Side-chain swaps in a nanobody against a bacterial plasmid stabilization protein

The surface this nanobody covers is mostly helical, with a tryptophan and several aliphatic side chains set among glutamates and other polar residues. It belongs to a bacterial plasmid stabilization protein. None of these binders has been made or tested, so every structure and binding effect is a prediction.

Target sequence: MTPISILHEAEIELWEAVQFYENRCAGLGLDFEREIKAAIELIQRSPGRWPLRKDGTRRYLIHRFPYFVVYLIHKGHVWIIAFAHCRRKPGYWSGRARRAEPRRRRRRE

Starting nanobody: QLQLVESGGGLVQAGGSMRLSCAASRNIGRMFVGWHRQAPGKQRELVAKIIDDETHYADSVKGRFTISRDNTKNTVYLQMNSLKVEDTAVYYCAAFDVRSLRLYWGQGTQVTVSS

Predicted structure:
Amino acid sequence: MTPISILHEAEIELWEAVQFYENRCAGLGLDFEREIKAAIELIQRSPGRWPLRKDGTRRYLIHRFPYFVVYLIHKGHVWIIAFAHCRRKPGYWSGRARRAEPRRRRRRE
Amino acid sequence: QLQLVESGGGLVQAGGSMRLSCAASRNIGRMFVGWHRQAPGKQRELVAKIIDDETHYADSVKGRFTISRDNTKNTVYLQMNSLKVEDTAVYYCAAFDVRSLRLYWGQGTQVTVSS
């Protein structure tokens, strides 16, 4: 499986979404967790399957929930940079790609 | 796995103070933690959370409630001051493990604010 990491801002978004759904209806947050974990596994198995967009990201639409998994591939490593609600402004994650490249950050120190 | 046990709830008069504690069965220093509450007939709502070292509060409790953690004791606290009858609820501790992507809840502790 391809190595995968989740950017800190995406971890926060995931937690907020899980809490939102669980607060709405008991068990719904667990359903959302399950869908997200399944999506991550699919991305790990075939990271290049979903179209590369102009901003260098790829997006996977969650079937049961109005969320995208926004990710990029850098040097054989998958970085999840957002769990984005479909109504959010597209590209709001645009500054996050730099933090997903720690080898570049380390070299620039 | 991870067990969260709340304590410190009870009856308090309006205007009073109370401190809730949430003891975790293992180290939670890398987890996102928070307090939620559920009043009778209402949905569970976020009260306060810690992400890294930053605290966040619901508008209804800002300036009155303070969340903190002591990682040496694996404990999360909620200091509640200037309590109002509207604060009456079952209070739940929550922890989110970013490695397993799993949300854990405590059993809850009742807080009752009398007028």
């Amino acid at each position: 499986m391809t190595p995968i990491s989740i950017l800190h801002e995406a971890e926060i978004e995931l937690w907020e979404a899980v809490q939102f759904y669980e607060n709405r209806c008991a068990g719904l947050g667990l359903d959302f967790e399950r869908e997200i974990k399944a999506a991550i596994e699919l991305i790990q198995r075939s990271p290049g399957r979903w179209p590369l967009r102009k901003d260098g990201t790829r997006r996977y639409l969650i079937h049961r929930f109005p969320y995208f998994v926004v990710y990029l591939i850098h040097k054989g490593h998958v970085w999840i940079i957002a769990f984005a609600h479909c109504r959010r402004k597209p590209g709001y994650w645009s500054g996050r790609a730099r933090r997903a490249e720690p080898r570049r950050r380390r070299r620039r120190e | 796995q991870l067990q969260l046990v709340e304590s410190g709830g009870g009856l308090v008069q309006a205007g009073g103070s109370m401190r809730l504690s949430c003891a975790a069965s293992r180290n939670i220093g890398r987890m996102f933690v928070g307090w939620h509450r559920q009043a009778p007939g209402k949905q569970r709502e976020l009260v306060a959370k810690i992400i890294d070292d930053e605290t966040h509060y619901a508008d209804s409790v800002k300036g009155r409630f303070t969340i903190s953690r002591d990682n040496t004791k694996n404990t999360v606290y909620l200091q509640m001051n200037s309590l109002k009858v509207e604060d009456t609820a079952v209070y739940y501790c929550a922890a989110f493990d970013v490695r397993s992507l799993r949300l854990y809840w405590g059993q809850g502790t009742q807080v009752t604010v009398s007028s």

Numbering runs sequentially along each chain and follows no antibody scheme. In the starting model, the binder's F32 in CDR1, K49 and I51 in CDR2, and F96 in CDR3 gather around target W15. CDR3 also reaches target E33 and K37, while framework residues meet target Q19, E22, N23 and R24. Every swap is in the binder, and each mutant is built on and compared with the current lead, initially this starting design.

V33F/R102Y replaces a CDR1 valine that grazes target W15 and a CDR3 arginine that grazes target E33. If the pair is engineered in, the target is predicted to find the binder a looser partner. The model gives no reliable placement for the mutant. One of the new rings may be hard to accommodate, but the old contacts are too slight to explain much.

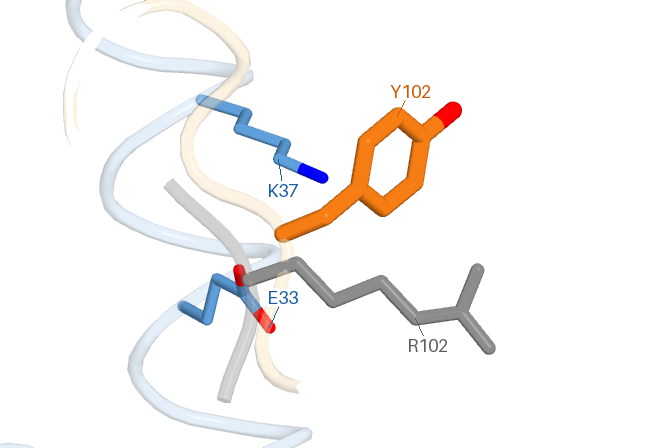
R102Y near target E33 and K37, with the old side chain in gray, the new one in orange and target residues in blue. Throughout, dashed lines are the polar contacts of just the one model drawn; some don't hold up in repeat predictions, and the text doesn't count them.

V33L/L103Q changes the same valine along with CDR3's L103, which rests on target V18 and makes a backbone hydrogen bond to target E33. The computed verdict for binding is improvement, and this becomes the current lead. Q103 keeps both contacts and adds a hydrogen bond to target W15, which L33 still only brushes. The binder's H36 gains a hydrogen bond to target N23, and its Q43 packs there too. These additions may explain the gain, though neither swap is isolated.

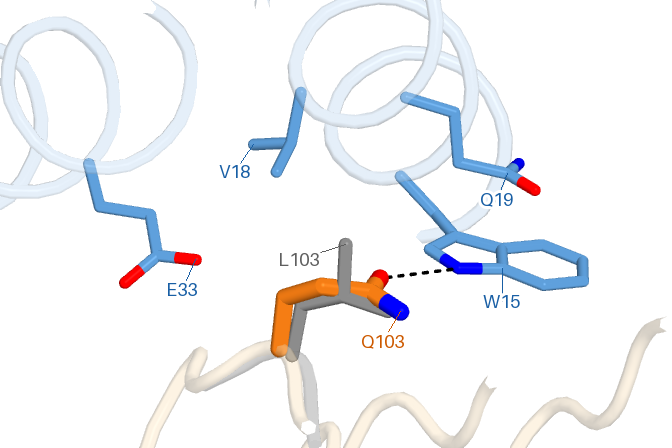
L103Q with target W15, V18, Q19 and E33.

L101V/Q103Y alters that new glutamine and the CDR3 leucine lying against target I6 and L14. Upon these swaps, the complex is predicted to form far less readily. No dependable binding geometry emerges. Valine may be too short for the hydrophobic patch, tyrosine may be too large beside target W15 and V18, or both.

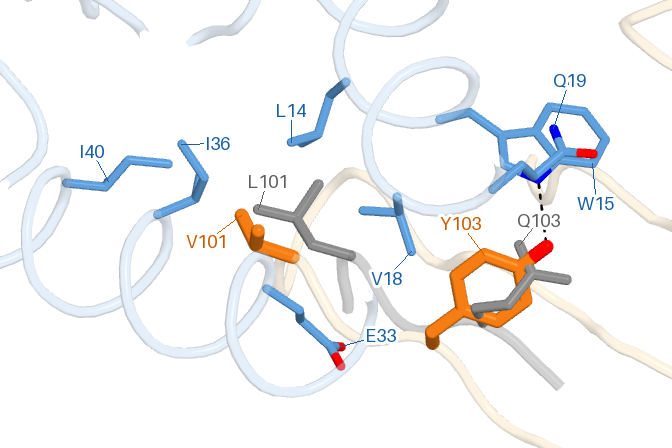
L101V/Q103Y with target residues including L14, W15, V18 and E33.

Q103E stands alone, replacing the amide that hydrogen bonds to target W15 and leans on V18. Carrying it, the modelled complex appears far less stable than the current lead, and its arrangement is uncertain. Glutamate has almost the same shape as glutamine, so charge is the likely cause: a carboxylate would have to shed water close to the target's acidic E22 and E33.

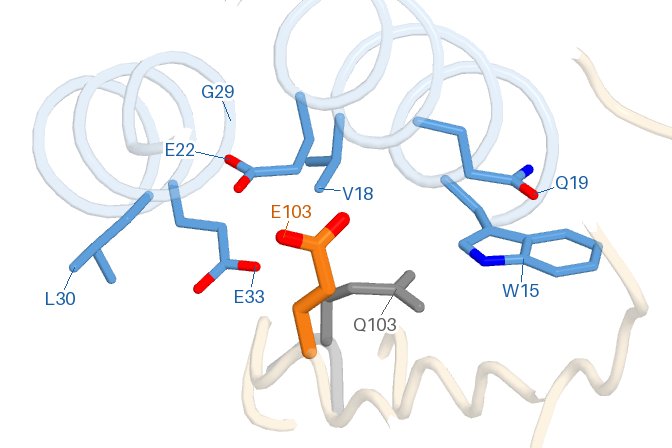
Q103E laid onto the current lead's pose, with target W15, V18, E22 and E33.

The change in L33W/L101Q involves one leucine at the fringe of target W15 and another on target I6 and L14. The predicted effect on the binder's hold: much looser. There is no trustworthy structure to inspect. Tryptophan could crowd the nanobody's own fold, while glutamine would bring a polar group to a greasy patch.

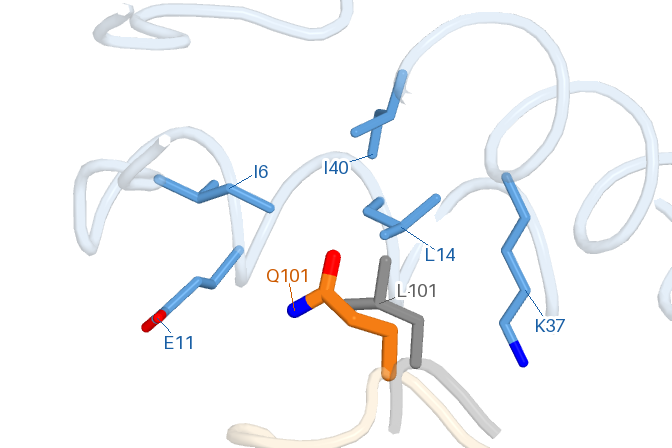
L101Q with target I6, E11, L14, K37 and I40.

F32I/Q103I removes the ring that spans target H8, E11, I12 and W15, together with the glutamine bonded to W15. When both swaps are introduced, the complex is predicted to be far weaker. The binder cannot be placed with confidence. Isoleucine branches close to the backbone and may suit either site poorly, but the pair cannot tell us which.

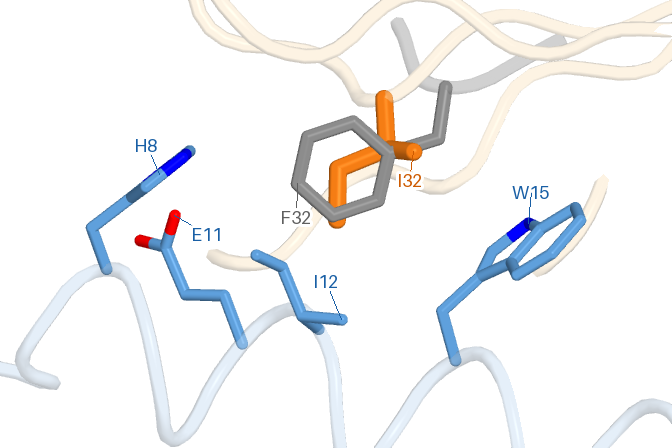
F32I with target H8, E11, I12 and W15.

L101E changes only the leucine on target I6 and L14. With it engineered in, the target is expected to find the binder a far looser partner. The new contacts are unresolved, but pressing a charge against two hydrocarbon side chains should be costly, and the target's nearby K37 apparently cannot make up for it.

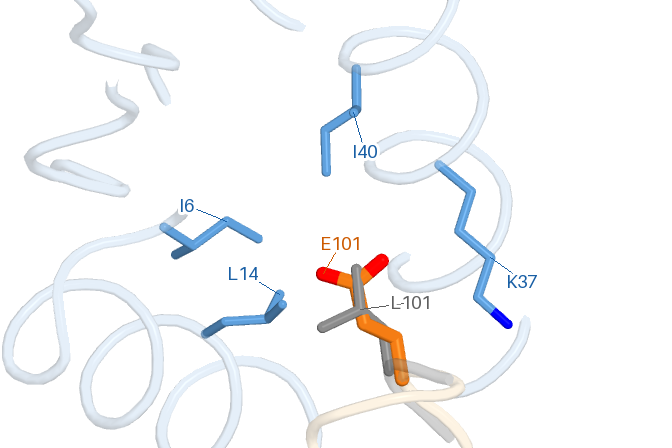
L101E overlaid on the current lead's pose, with target I6, L14, K37 and I40.

G34M/D52N/F96Y touches all three loops. G34 skims target W15, D52 hydrogen bonds to target H8, and F96 sits against target L14 and W15. The predicted verdict is severe impairment, with no clear binding mode. Methionine needs room that glycine does not, and tyrosine adds a hydroxyl at a nonpolar contact, so crowding is plausible. Losing the aspartate's charge could also contribute.

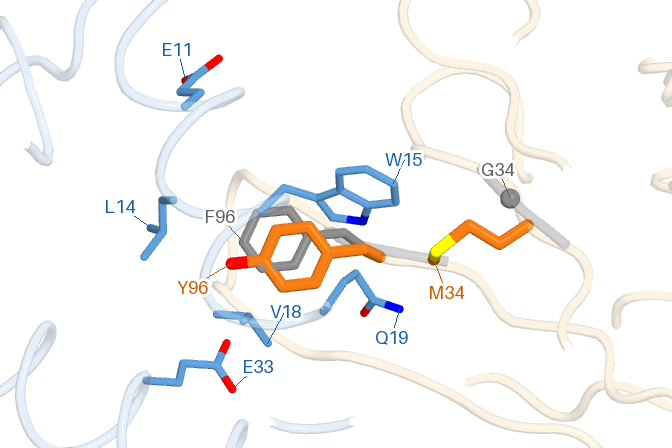
G34M/F96Y with target residues including L14, W15, V18 and Q19.

K49L/D52S/V98Y replaces the lysine that lies along target W15 and forms a salt bridge with E16, the aspartate bonded to target H8, and a CDR3 valine on target E11. Upon these swaps, the complex is expected to form much less readily. Its geometry is unreliable. Leucine cannot keep the salt bridge and serine may not reach the histidine, but the bulky tyrosine is also a suspect.

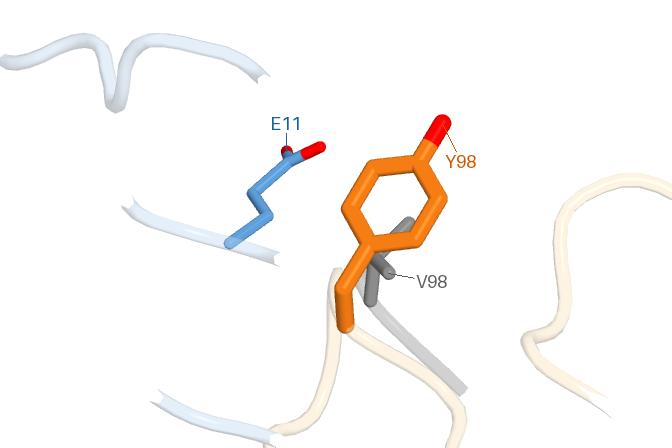
V98Y laid onto the current lead's pose, beside target E11.

L101F/R102K exchanges the leucine on target I6 and L14 and the arginine that just reaches target E33 and K37. Carrying these, the modelled complex appears far less stable than the current lead. Yet F101 keeps the leucine's contacts and adds target K37 and I40. K102 grazes target E33, and the binder's Q43 loses its packing on target R24. These contacts do not readily explain so large a drop, a reminder that touching more residues need not mean fitting better.

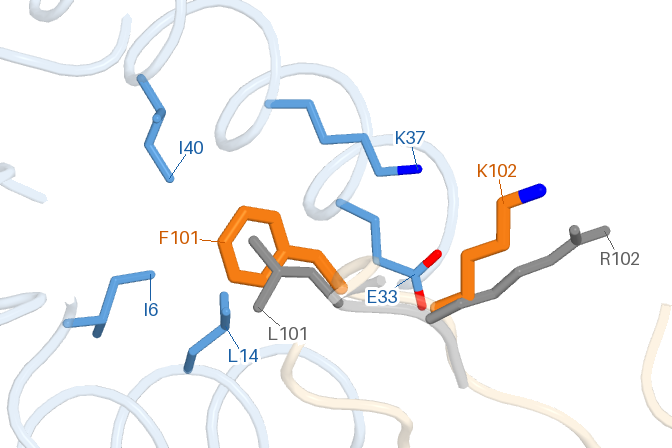
L101F/R102K with target I6, L14, E33, K37 and I40.

In G34L/L101T, the change falls on the glycine bordering target W15 and the leucine covering target I6 and L14. The computed effect on the binder's hold: far looser. With no credible placement, I can only infer that leucine overfills the glycine's space, or that threonine is too small and polar for the patch.

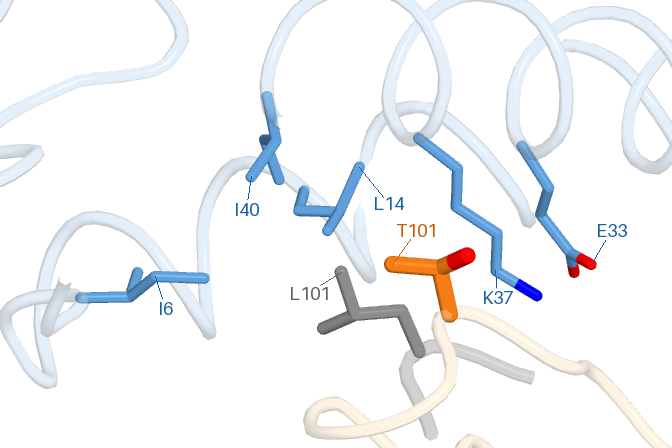
L101T overlaid on the current lead's pose, with target I6, L14, E33, K37 and I40.

I50Y/F96I swaps a CDR2 isoleucine that hardly meets target W15 and the phenylalanine packed against L14 and W15 of the target. When they are introduced, the predicted complex is much weaker and has no well-defined pose. Losing the flat ring may loosen the packing around the tryptophan, although tyrosine could separately disturb CDR2.

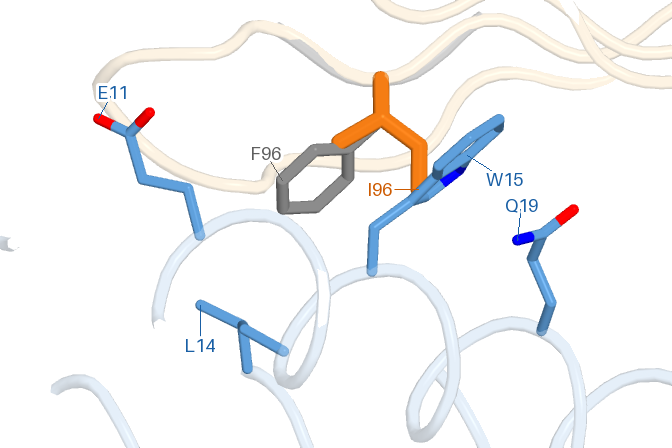
F96I laid onto the current lead's pose, with target E11, L14, W15 and Q19.

F96D takes that same ring off target L14 and W15, with nothing else altered. If it is engineered in, the target is predicted to find the binder a much looser partner. No convincing complex results. Aspartate is short and charged, so it probably leaves a gap over hydrophobic surface while also paying to lose its water.

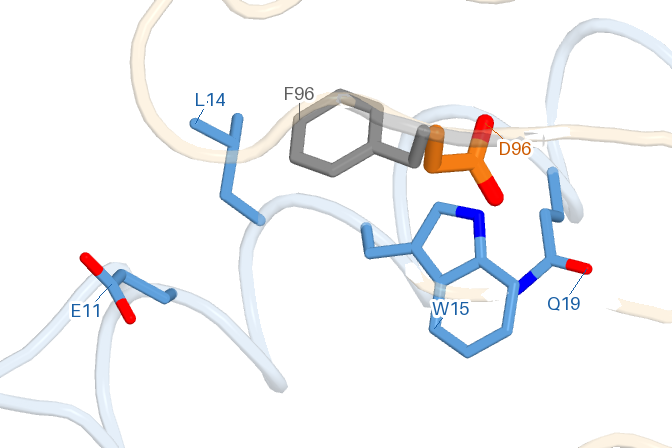
F96D overlaid on the current lead's pose, with target E11, L14, W15 and Q19.

V98Y/L101K replaces the valine against target E11 and the leucine against target I6 and L14. The computed verdict is heavy impairment, and the binder's position is left in doubt. Lysine may suffer on the nonpolar patch as glutamate seems to, but V98Y also appears in an earlier poorly rated mutant, so the blame cannot be assigned.

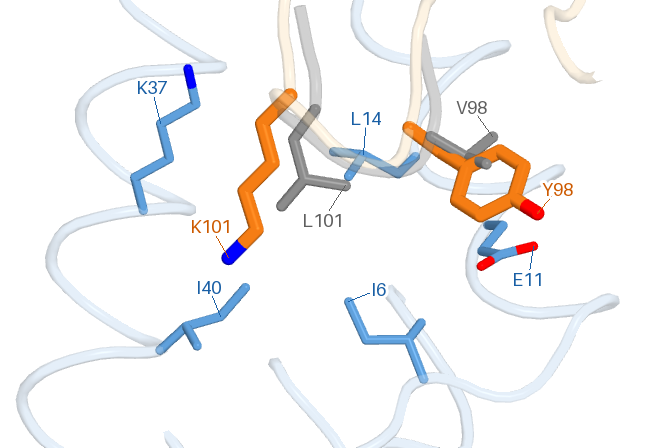
V98Y/L101K laid onto the current lead's pose, with target I6, E11, L14, K37 and I40.

F32V is a single swap of the ring that meets target H8, E11, I12 and W15. Upon this swap, the complex is predicted to form far less readily. The model offers no firm contacts to read. Valine is still hydrophobic, which suggests that this site also needs the reach and broad face of a ring.

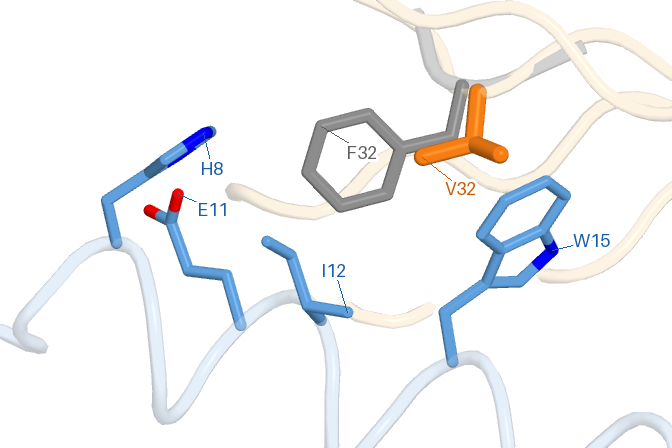
F32V overlaid on the current lead's pose, with target H8, E11, I12 and W15.

L101I exchanges the leucine on target I6 and L14 for its isomer. Carrying it, the modelled complex appears more stable than the current lead, so it joins V33L/L103Q. I101 gives up target I6, keeps L14, packs against E33 and K37, and makes a backbone hydrogen bond to K37. Moving the branch while preserving size and hydrophobicity seems to seat the loop better against that helix.

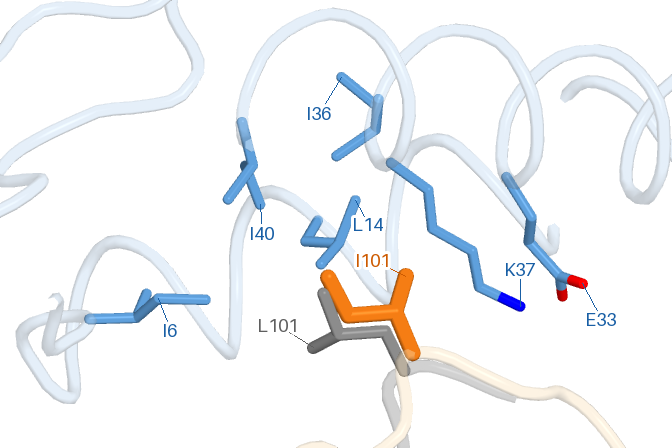
L101I with target I6, L14, E33, I36, K37 and I40.

V98P/R102H changes the valine on target E11 and the arginine that only brushes target E33. When the pair is introduced, the complex is predicted to be tighter, and both swaps are carried forward. P98 keeps the valine's contact, H102 packs against target E33 and hydrogen bonds to it, and I101 now reaches target I36. Proline may steady the loop while the shorter histidine meets the glutamate more neatly, though their shares cannot be separated.

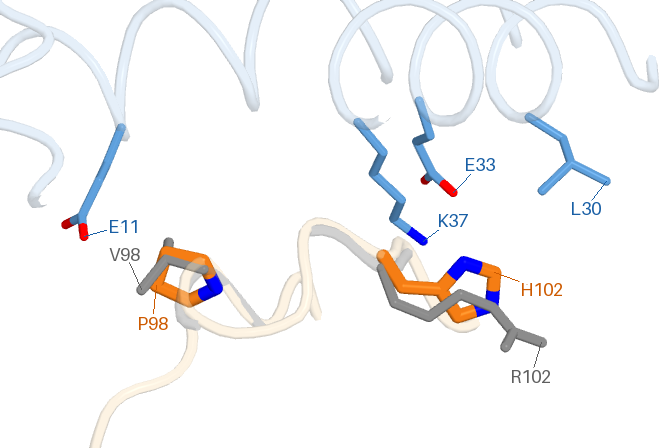
V98P/R102H with target E11, L30, E33 and K37.

F32Y adds a hydroxyl to the ring lying across target H8, E11, I12 and W15. If it is engineered in, the target is expected to find the binder an essentially unchanged partner, so the current lead keeps F32. Y32 hydrogen bonds to target H8 and E11 and retains the packing except on I12. The new bonds may just offset that loss and the cost of taking the hydroxyl out of water.

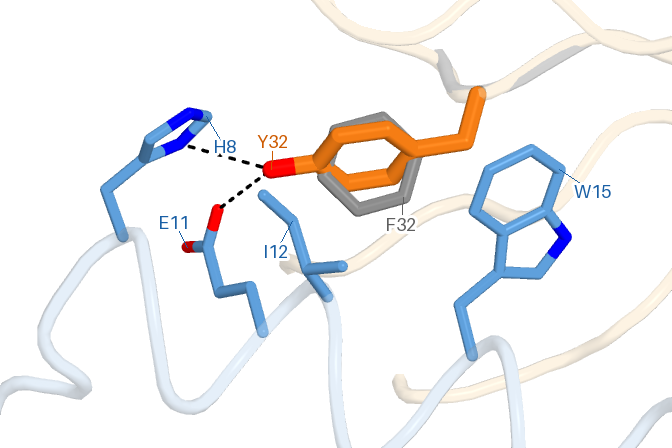
F32Y with target H8, E11, I12 and W15.

L33I/S100L/Q103L replaces the leucine skimming target W15, a serine with a backbone hydrogen bond to target K37, and the glutamine that contacts target W15, V18 and E33. The predicted verdict is improvement, and all three swaps enter the current lead. I33 and L100 make the same contacts as their predecessors. L103 loses the hydrogen bond to target W15, packs against V18 and Q19, and keeps the backbone bond to E33. Since this restores the starting leucine, the bond to the tryptophan looks dispensable here, though no single swap can claim the gain.

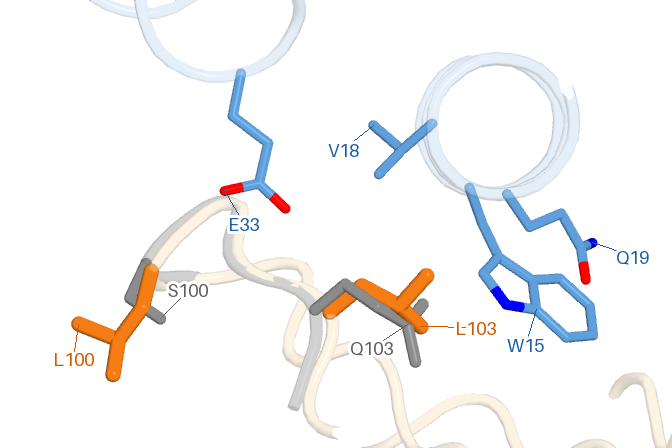
S100L/Q103L with target W15, V18, Q19 and E33.

That mutant is the best design overall. It differs from the start by V33I/V98P/S100L/L101I/R102H, is predicted to bind far better, and has a confidently modelled interface.

Final nanobody: QLQLVESGGGLVQAGGSMRLSCAASRNIGRMFIGWHRQAPGKQRELVAKIIDDETHYADSVKGRFTISRDNTKNTVYLQMNSLKVEDTAVYYCAAFDPRLIHLYWGQGTQVTVSS

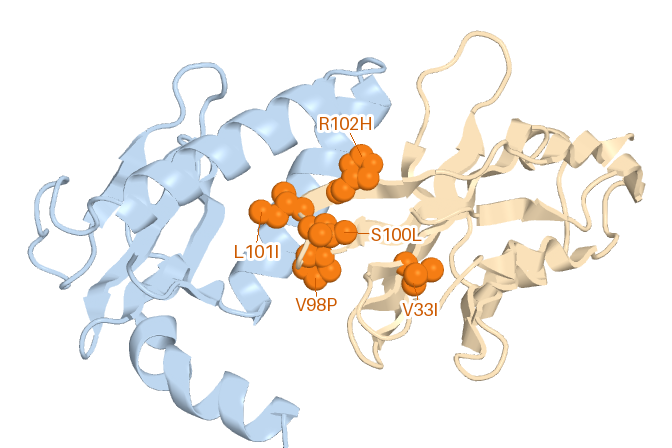
The whole final complex, with the target in pale blue, the binder in pale orange and side chains that differ from the start as orange spheres.

For this target, the predictions favor aromatic cover around its W15, supplied by binder positions 32 and 96. Phenylalanine and tyrosine do about equally well at 32, and phenylalanine is the supported choice at 96. At binder position 101 they favor a medium-sized aliphatic side chain against target L14 and the neighboring helix, with isoleucine ahead of leucine. Binder position 103 takes a neutral leucine or glutamine over target V18. The binder's P98 and H102, facing target E11 and E33, are favored as a pair, and its I33 and L100 only as part of a group.

The best model also retains CDR3's backbone hydrogen bonds to target E33 and K37, the salt bridge from K49 to target E16, the bond from D52 to target H8, and the framework contacts from target Q19 to R24, although none is examined in isolation. The clearest things the predictions advise against are shrinking binder position 32 to valine and putting an acid at 96, 101 or 103. On weaker evidence from combined swaps, they also disfavor aromatic rings at 33, 98 or 101, large residues in place of G34, and small, polar or basic side chains at 101.